Side-chain substitutions in a minibinder for a Paenibacillus DUF4871 protein

The target is a DUF4871 domain-containing protein from Paenibacillus.

Target sequence: MLNIYRTCLLIAVLFIFSGCTEAANTAVEISPTFTSEGLEMQGIEGKIGILGSEFIAGKPNKHMWHFWGTKEELSANFRVEAVNTNTGEKINPFTLDNPTPIGGPNNGADGHVPSSMELPEPGVWQLDAYLDANLFGSITVEVK

Starting 64-residue binder: MSLEERIRELREKLEELLERFEEEGDEEAFDEAWDIFEGMDGEEYEALYDLMKRFTKLFIEYFV

Co-folded model of the target and the binder:
């Protein structure tokens, strides 16, 4: 009896701590939209955003990436790692080889990059944007 | 081929593609232009920035 109660309490405590420490792990939530120069972008206002149409699985999808940062930060090579939040599958979504340089100011951002991205499966995907070795930001998108 | 020659060739090609899109609605020409812009290096980006801005306006107007 006592060992069963101790086991249940440990499991319950771990659940509570995981829930509390994982509150920021709502990364499965779709990234919000914001406006830059009258354009609706998806991402993190003042940091990173994409402009384009809805993601359709198995098709190249055109999006422009936008970055807000110092000239030093944006003097980097850009790549993306796309993570299927349900399966943990990780891919390079770009149809061309990367990394790529970041272009100049556009659409109210300090830098921009046009892209063609293909995501193979419907669902919720996290797009991890790296500038050189550094994770600059993440955008979570719905793929239909 | 020199950088200057490559820039000139890219400019001529992009102007043709954007004109075909604007005048004739040739969406395949737009897709080809998109692929060219996507593949640019930093020196090409700088040299063709005026066309990048024009291209961005078309993308926004017709596809966003």
């Amino acid at each position: 009896m006592l060992n069963i109660y101790r086991t249940c309490l440990l499991i319950a405590v771990l659940f509570i701590f995981s829930g509390c420490t994982e509150a920021a792990n709502t990364a499965v939530e779709i990234s919000p939209t914001f406006t830059s120069e009258g354009l609706e972008m998806q991402g993190i206002e003042g940091k990173i955003g994409i402009l384009g149409s809805e993601f359709i699985a198995g098709k190249p999808n055109k999006h422009m990436w936008h970055f807000w940062g110092t000239k030093e930060e944006l003097s980097a090579n850009f790549r993306v790692e796309a993570v299927n939040t349900n399966t943990g599958e990780k891919i390079n979504p770009f149809t061309l080889d990367n990394p790529t340089p970041i272009g100049g100011p556009n659409n109210g951002a300090d830098g921009h990059v046009p892209s063609s991205m293909e995501l193979p499966e419907p669902g919720v995907w996290q797009l991890d944007a790296y500038l050189d070795a550094n994770l600059f930001g993440s955008i979570t998108v719905e793929v239909k | 081929m020199s950088l200057e020659e490559r820039i000139r060739e890219l400019r001529e090609k992009l102007e043709e593609l954007l004109e075909r899109f604007e005048e004739e609605g040739d969406e395949e020409a737009f897709d080809e232009a998109w692929d060219i812009f996507e593949g640019m290096d930093g020196e090409e980006y700088e040299a063709l920035y005026d066309l990048m801005k024009r291209f961005t306006k078309l993308f926004i107007e017709y596809f966003v």

All structures and binding outcomes here are computed predictions, with no affinity measurements behind them.

The first variant makes the binder substitutions p.Met40Tyr and p.Lys53Glu. Met40, in a loop, grazes target Thr100 and Pro101, and Lys53, in helix 3, grazes target Asn106. The variant is a poorer predicted binder, so the starting design remains the incumbent. Neither new residue keeps a steady contact, and binder Glu38 loses its hydrogen bond to the target Ser116 backbone. Either substitution could be responsible.

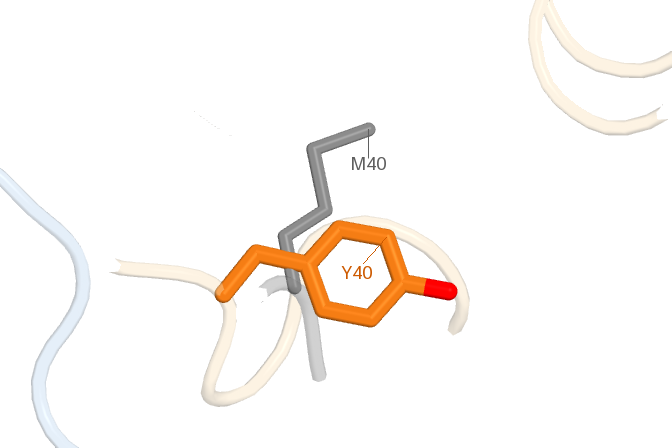
The p.Met40Tyr site, with the old binder laid onto the new pose, shows the old side chain in gray and the new in orange, while target residues, blue in close-ups, are too distant to appear. The close-ups each come from a single predicted structure, whose polar contacts are dashed; the discussion ignores those that don't recur across predictions.

Next come p.Trp34Thr and p.Phe59Arg. Trp34, in helix 2, lies against target Lys62, His63, Met64, Pro114 and Ser115 and hydrogen-bonds to Ser116 and the Ser115 backbone. Phe59, in helix 3, rests on target Gly52, Lys62 and Met64. The pair is expected to hurt greatly and is discarded. No reliable bound arrangement emerges, plausibly because both aromatic rings covering target Lys62 and Met64 are gone.

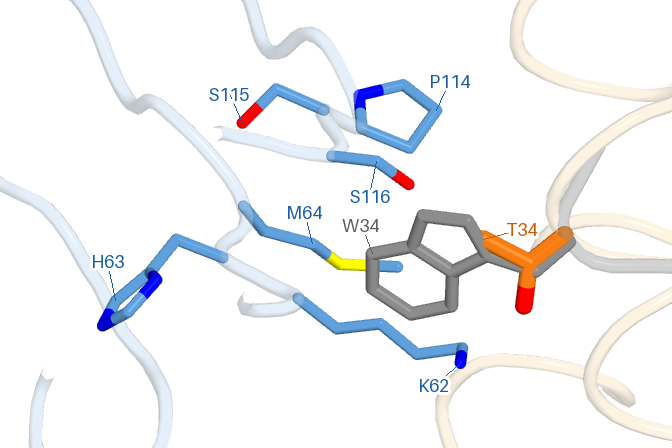
The p.Trp34Thr site, with the variant laid onto the earlier pose, is shown with target Lys62, Met64, Pro114 and Ser115.

The substitution p.Gly42Ala alters a helix 3 residue that only brushes target Pro101. It outperforms the starting design in silico and becomes the incumbent. Ala42 sits against the proline, and binder Tyr49 gains contact with target His112. The methyl group probably fills a small nonpolar gap, and alanine also suits a helix better than glycine.

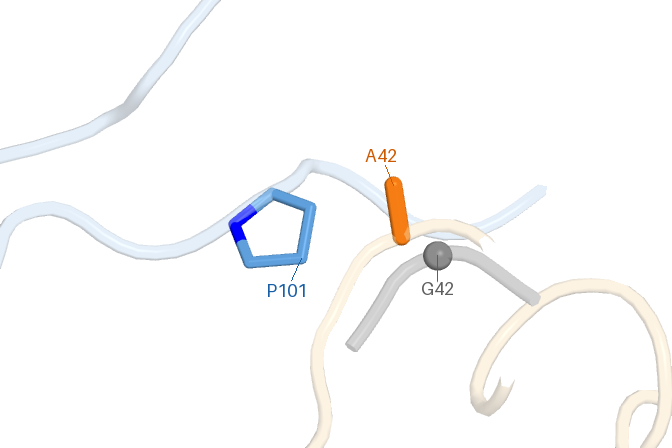
The p.Gly42Ala site is shown with target Pro101.

Now p.Lys53Glu is tried alone, replacing a lysine that lies against target Asn106 in the incumbent. The variant comes out far behind in the prediction and is dropped. Glu53 has no stable partner, and binder Glu38 and Tyr49 lose some of their contacts. The long, positively charged side chain may suit the edge of this target loop in a way that a shorter acid cannot.

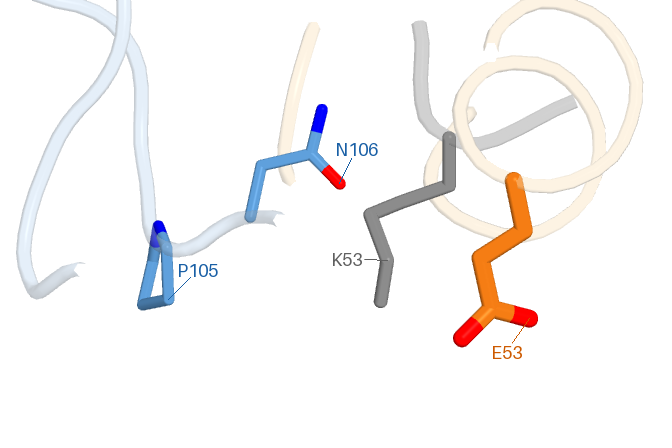
The p.Lys53Glu site is shown with target Pro105 and Asn106.

The following variant joins p.Trp34Phe and p.Glu38Met in helix 2. Trp34 covers target Lys62, Met64, Pro114 and Ser115 and hydrogen-bonds to the Ser115 backbone, while Glu38 touches Ser115 and hydrogen-bonds to the Ser116 backbone and side chain. It is expected to be a weaker binder and is not kept. Phe34 preserves the packing and Met38 adds target Leu96 and Pro114, but neither makes hydrogen bonds. Nonpolar contact alone seems insufficient beside these serines.

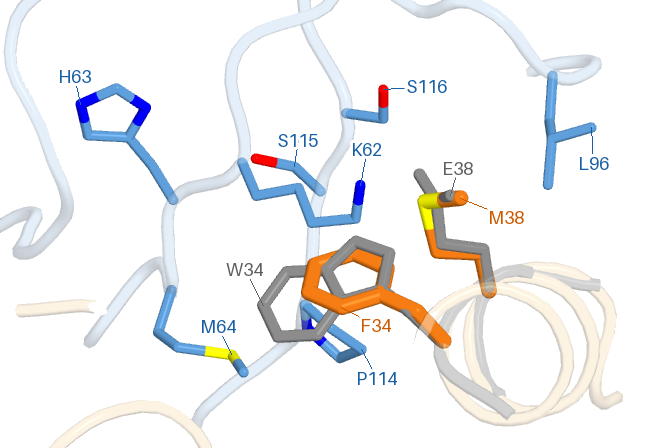
The p.Trp34Phe and p.Glu38Met sites are shown with target Lys62, Met64, Leu96, Pro114, Ser115 and Ser116.

With p.Met52Lys, a charge replaces a helix 3 methionine that leans on target His112 and Pro114. The variant underperforms badly in silico, and the incumbent stands. Lys52 keeps only the histidine contact, and binder Tyr49 comes away from target Gly104 and Pro105. A long cation may be costly to bury here and may disturb its neighbors.

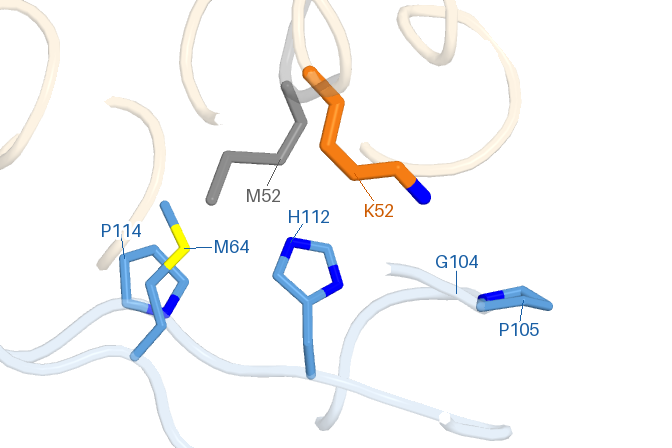
The p.Met52Lys site is shown with target Gly104, Pro105, His112 and Pro114.

Applied alone, p.Trp34Thr removes the indole that spans target Lys62, Met64, Pro114 and Ser115. This is a poorer predicted binder and is set aside. Thr34 reaches only target Pro114, the binder shifts, Glu38 loses its hydrogen bonds to target Ser116, and binder Asp35 approaches the like-charged target Asp97. The tryptophan thus appears to fix the binder's position. The milder loss suggests that p.Phe59Arg added to the damage in the earlier pair.

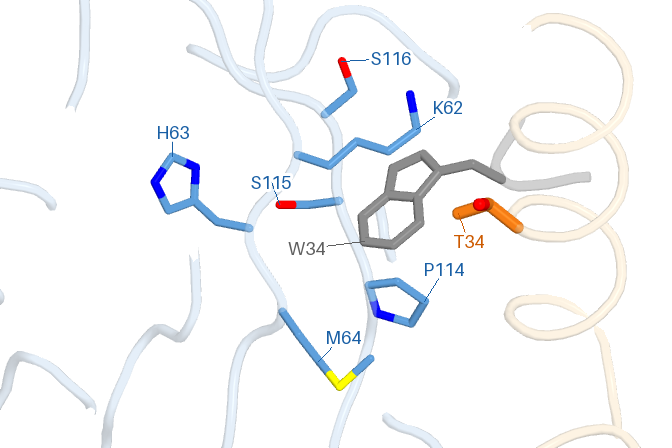
The p.Trp34Thr site is shown with target Lys62, Met64, Pro114 and Ser115.

Another variant combines p.Met1Pro and p.Thr56Ser. Met1 has no lasting target contact, whereas Thr56, in helix 3, touches target Met64 and Asn106 and hydrogen-bonds to the latter. The combination comes out ahead in the prediction and is the new incumbent. Pro1 stays off the interface, Ser56 keeps the hydrogen bond, and binder Phe59 settles against target Gly52 and Met64. Losing a methyl group may let the helix seat more closely, although the substitutions are not tested separately.

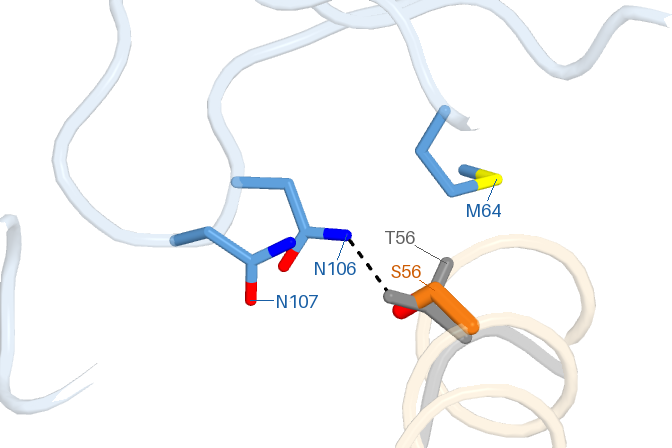
The p.Thr56Ser site is shown with target Met64, Asn106 and Asn107.

The substitutions p.Phe30Trp and p.Met52Arg enlarge a helix 2 ring resting on target Lys62 and replace the methionine against target His112. Together they are expected to hurt, and neither is retained. Trp30 still meets the lysine, but Arg52 only skims target His112, Val113 and Pro114. This fits the idea that long cations are unsuited to position 52, though the tryptophan may contribute.

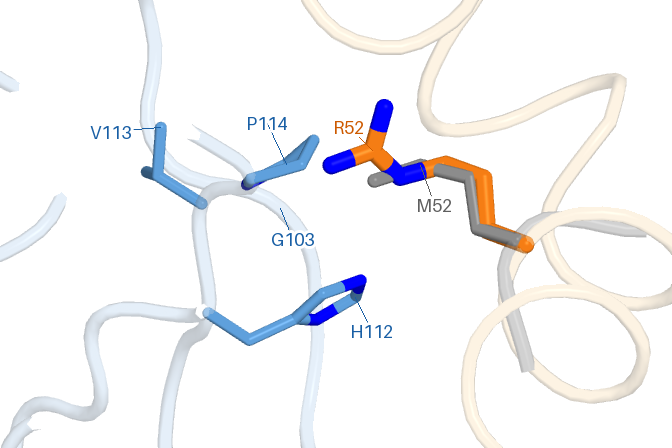
The p.Met52Arg site is shown with target His112, Val113 and Pro114.

In helix 3, p.Tyr45Trp accompanies p.Tyr49Ile. Tyr45 lies along target Pro101, Ile102 and Gly103, while Tyr49 covers Gly104 and Pro105 and hydrogen-bonds to the Pro105 backbone. The variant underperforms in silico and is rejected. Trp45 trades target Ile102 for Pro114, and Ile49 retains only Gly104, without the hydrogen bond. A flat ring with a hydroxyl probably matches the exposed backbone of this loop better than a branched aliphatic group does.

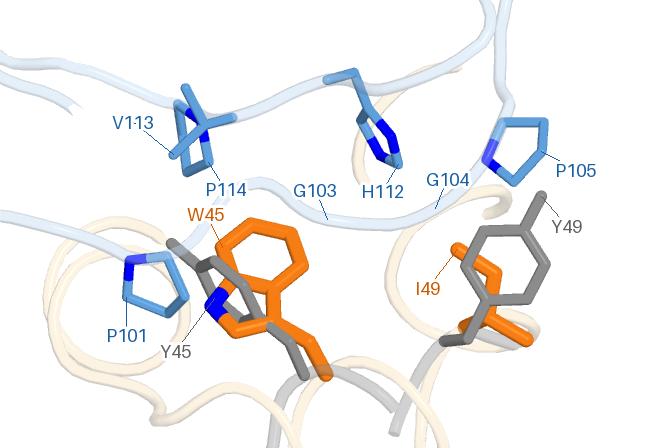
The p.Tyr45Trp and p.Tyr49Ile sites are shown with target Pro101, Gly103, Gly104, Pro105 and Pro114.

The pair p.Glu38Asn and p.Tyr49Arg replaces the glutamate that touches target Leu96 and Ser115 and hydrogen-bonds to Ser116, along with the tyrosine on target Gly104 and Pro105. The result is a much poorer predicted binder and goes no further. Asn38 merely grazes target Val113 and Pro114, and Arg49 finds no steady partner. Losing hydrogen bonds from both helices at once likely explains the size of the effect.

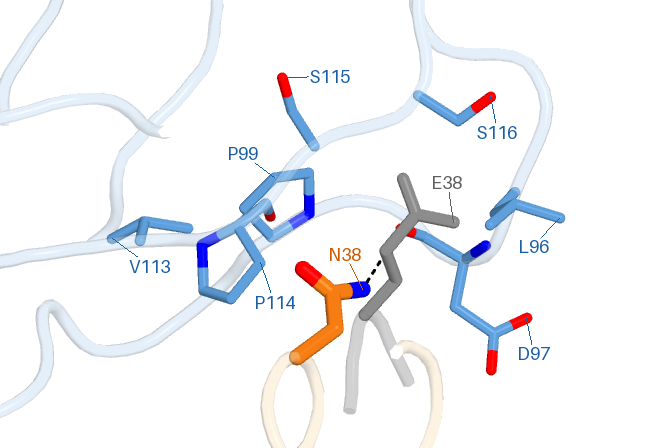
The p.Glu38Asn site is shown with target Leu96, Val113, Pro114, Ser115 and Ser116.

Next, p.Phe30Ser removes the ring against target Lys62, and p.Lys53Gln replaces a lysine now only brushing target Pro105 and Asn106. The variant is expected to be a far weaker binder, so the incumbent stays. Ser30 loses touch with the target, while Gln53 gains a hydrogen bond to the target Pro105 backbone. That bond apparently cannot offset the loss of the ring, the positive charge, or both.

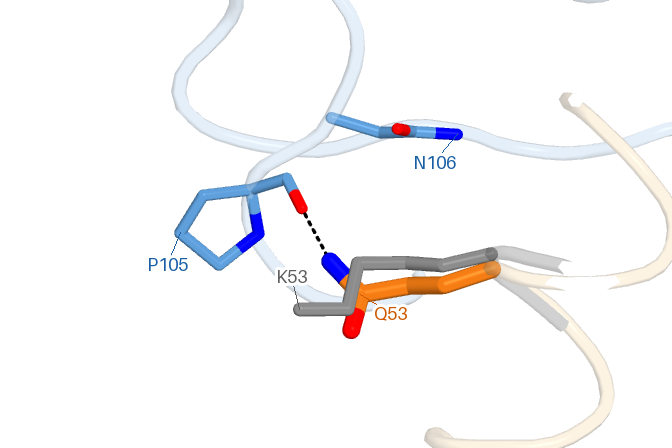
The p.Lys53Gln site is shown with target Pro105 and Asn106.

On its own, p.Lys53Asn replaces the same lysine at the margin of target Pro105 and Asn106. It comes out far behind in the prediction and is discarded. Asn53 lightly touches those residues and target His112, and binder Tyr45 loses target Ile102. These small changes do not explain so large an effect. Every replacement at position 53 removes a positive charge, so electrostatics may be involved.

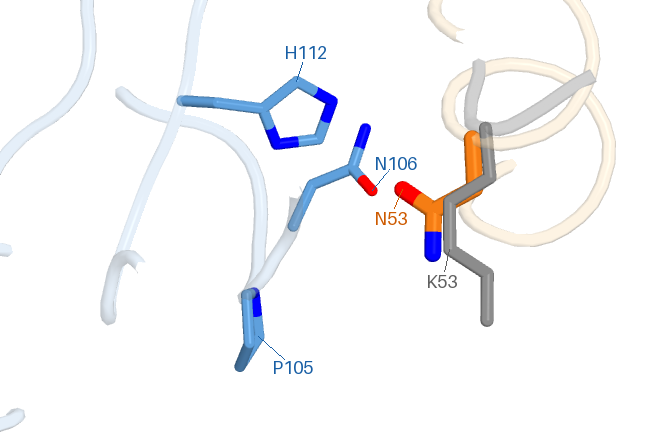
The p.Lys53Asn site is shown with target Pro105, Asn106 and His112.

The substitution p.Gly39Arg adds a long side chain to helix 2, where glycine just reaches target Leu96. Predicted binding is essentially unchanged, and the incumbent is kept. Arg39 lies against the leucine, while binder Phe59 loses target Met64. An added contact at the rim seems to offer little net benefit.

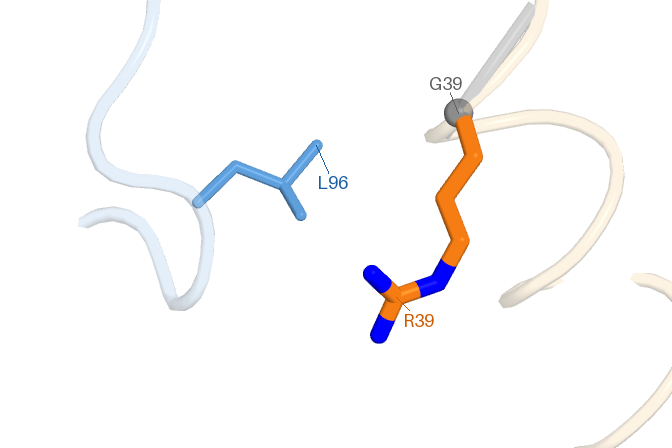
The p.Gly39Arg site is shown with target Leu96.

With p.Tyr49Glu, an acid replaces the ring that covers target Gly104 and Pro105 and hydrogen-bonds to the proline's backbone. The change is expected to hurt and is not adopted. Glu49 has only glancing contact with both residues. This variant isolates the tyrosine's value, probably because a carboxylate can neither stack on proline nor donate a hydrogen bond to a carbonyl.

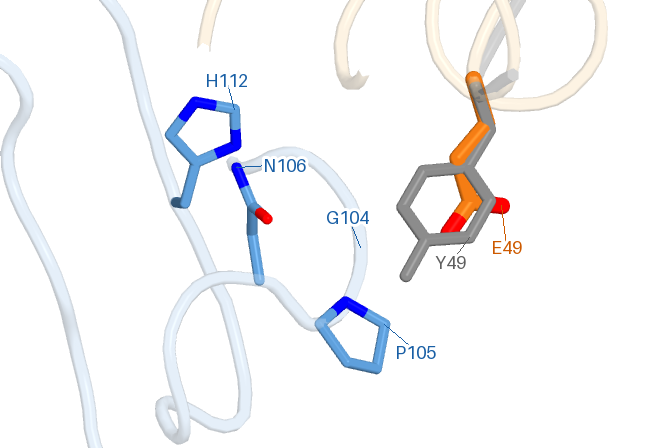
The p.Tyr49Glu site is shown with target Gly104, Pro105, Asn106 and His112.

The substitution p.Ile60Ala trims a helix 3 residue that contacts target Leu39 and Leu51. The variant performs about equally in silico and does not displace the incumbent. Ala60 keeps target Leu39, and binder Ser56 gains a hydrogen bond to target Asn107. Either that bond compensates, or the Leu51 contact matters little.

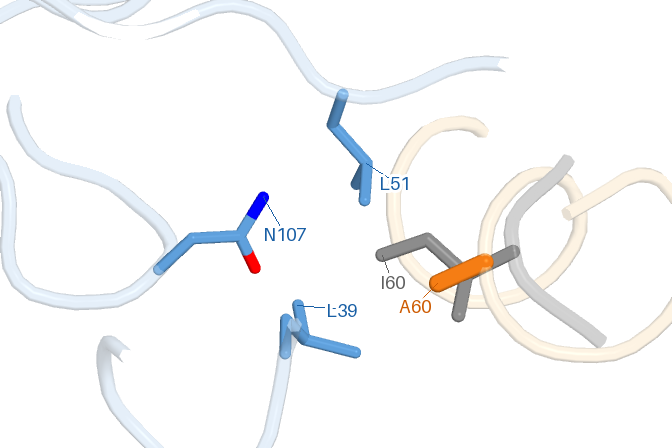
The p.Ile60Ala site is shown with target Leu39, Leu51 and Asn107.

A further variant carries p.Asp35Glu and p.Met52Ser. Asp35, in helix 2, grazes target Ser116, and Met52 rests on target His112. This is a better predicted binder and becomes the incumbent. Glu35 only skims target Leu96, but Ser52 hydrogen-bonds to His112, and binder Tyr45 now lies against that histidine and hydrogen-bonds to its side chain and backbone. Unlike lysine or arginine, a small serine may leave room for this network, although a contribution from Glu35 cannot be excluded.

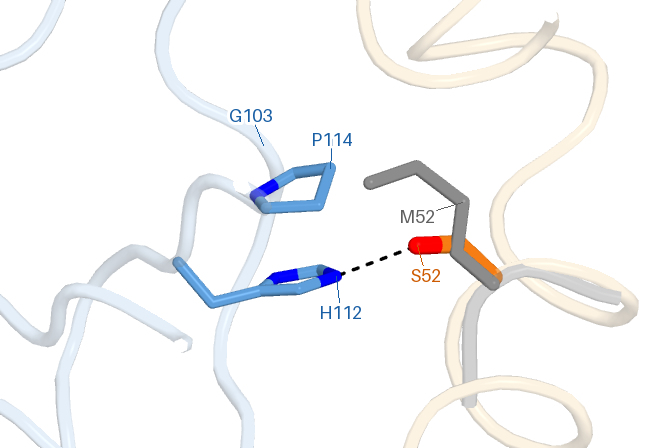
The p.Met52Ser site is shown with target Gly103, His112 and Pro114.

This incumbent is the best design overall. It carries p.Met1Pro, p.Asp35Glu, p.Gly42Ala, p.Met52Ser and p.Thr56Ser, has a confidently modelled interface, and is expected to be a much stronger binder than the starting design.

Final sequence: PSLEERIRELREKLEELLERFEEEGDEEAFDEAWEIFEGMDAEEYEALYDLSKRFSKLFIEYFV

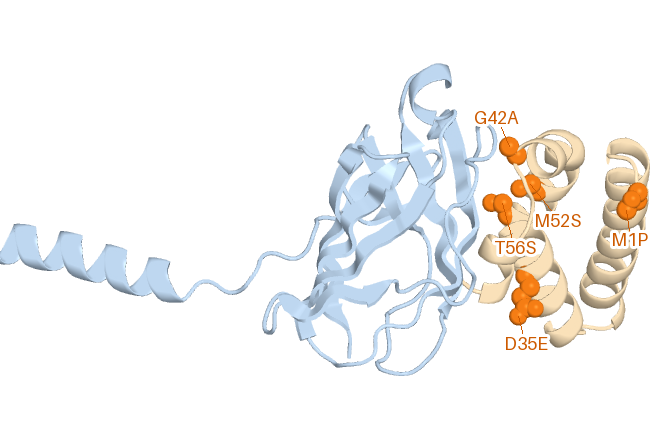
The final complex shows the target in pale blue and the binder in pale orange, with side chains that differ from the start as orange spheres.

For this target, the predictions favor aromatic cover combined with well-placed hydrogen bonds. On binder helix 2, they favor tryptophan at 34 across target Lys62, Met64, Pro114 and Ser115, and glutamate at 38 to engage target Ser116. Binder Phe30 and Phe59 also flank target Lys62, which forms a salt bridge with binder Asp31, though none of these is varied alone. On helix 3, the preferred set is alanine at 42 against target Pro101 and tyrosines at 45 and 49 along the loop from Pro101 to Pro105. Small hydroxyl side chains at 52 and 56, each introduced alongside another substitution, face target His112, Asn106 and Asn107.

Binder positions 39 and 60 appear tolerant. The predictions disfavor shrinking Trp34, stripping the hydrogen-bonding groups from positions 34 and 38 together, replacing Tyr49, placing a long cation at 52, and giving up Lys53, however modest its contacts look.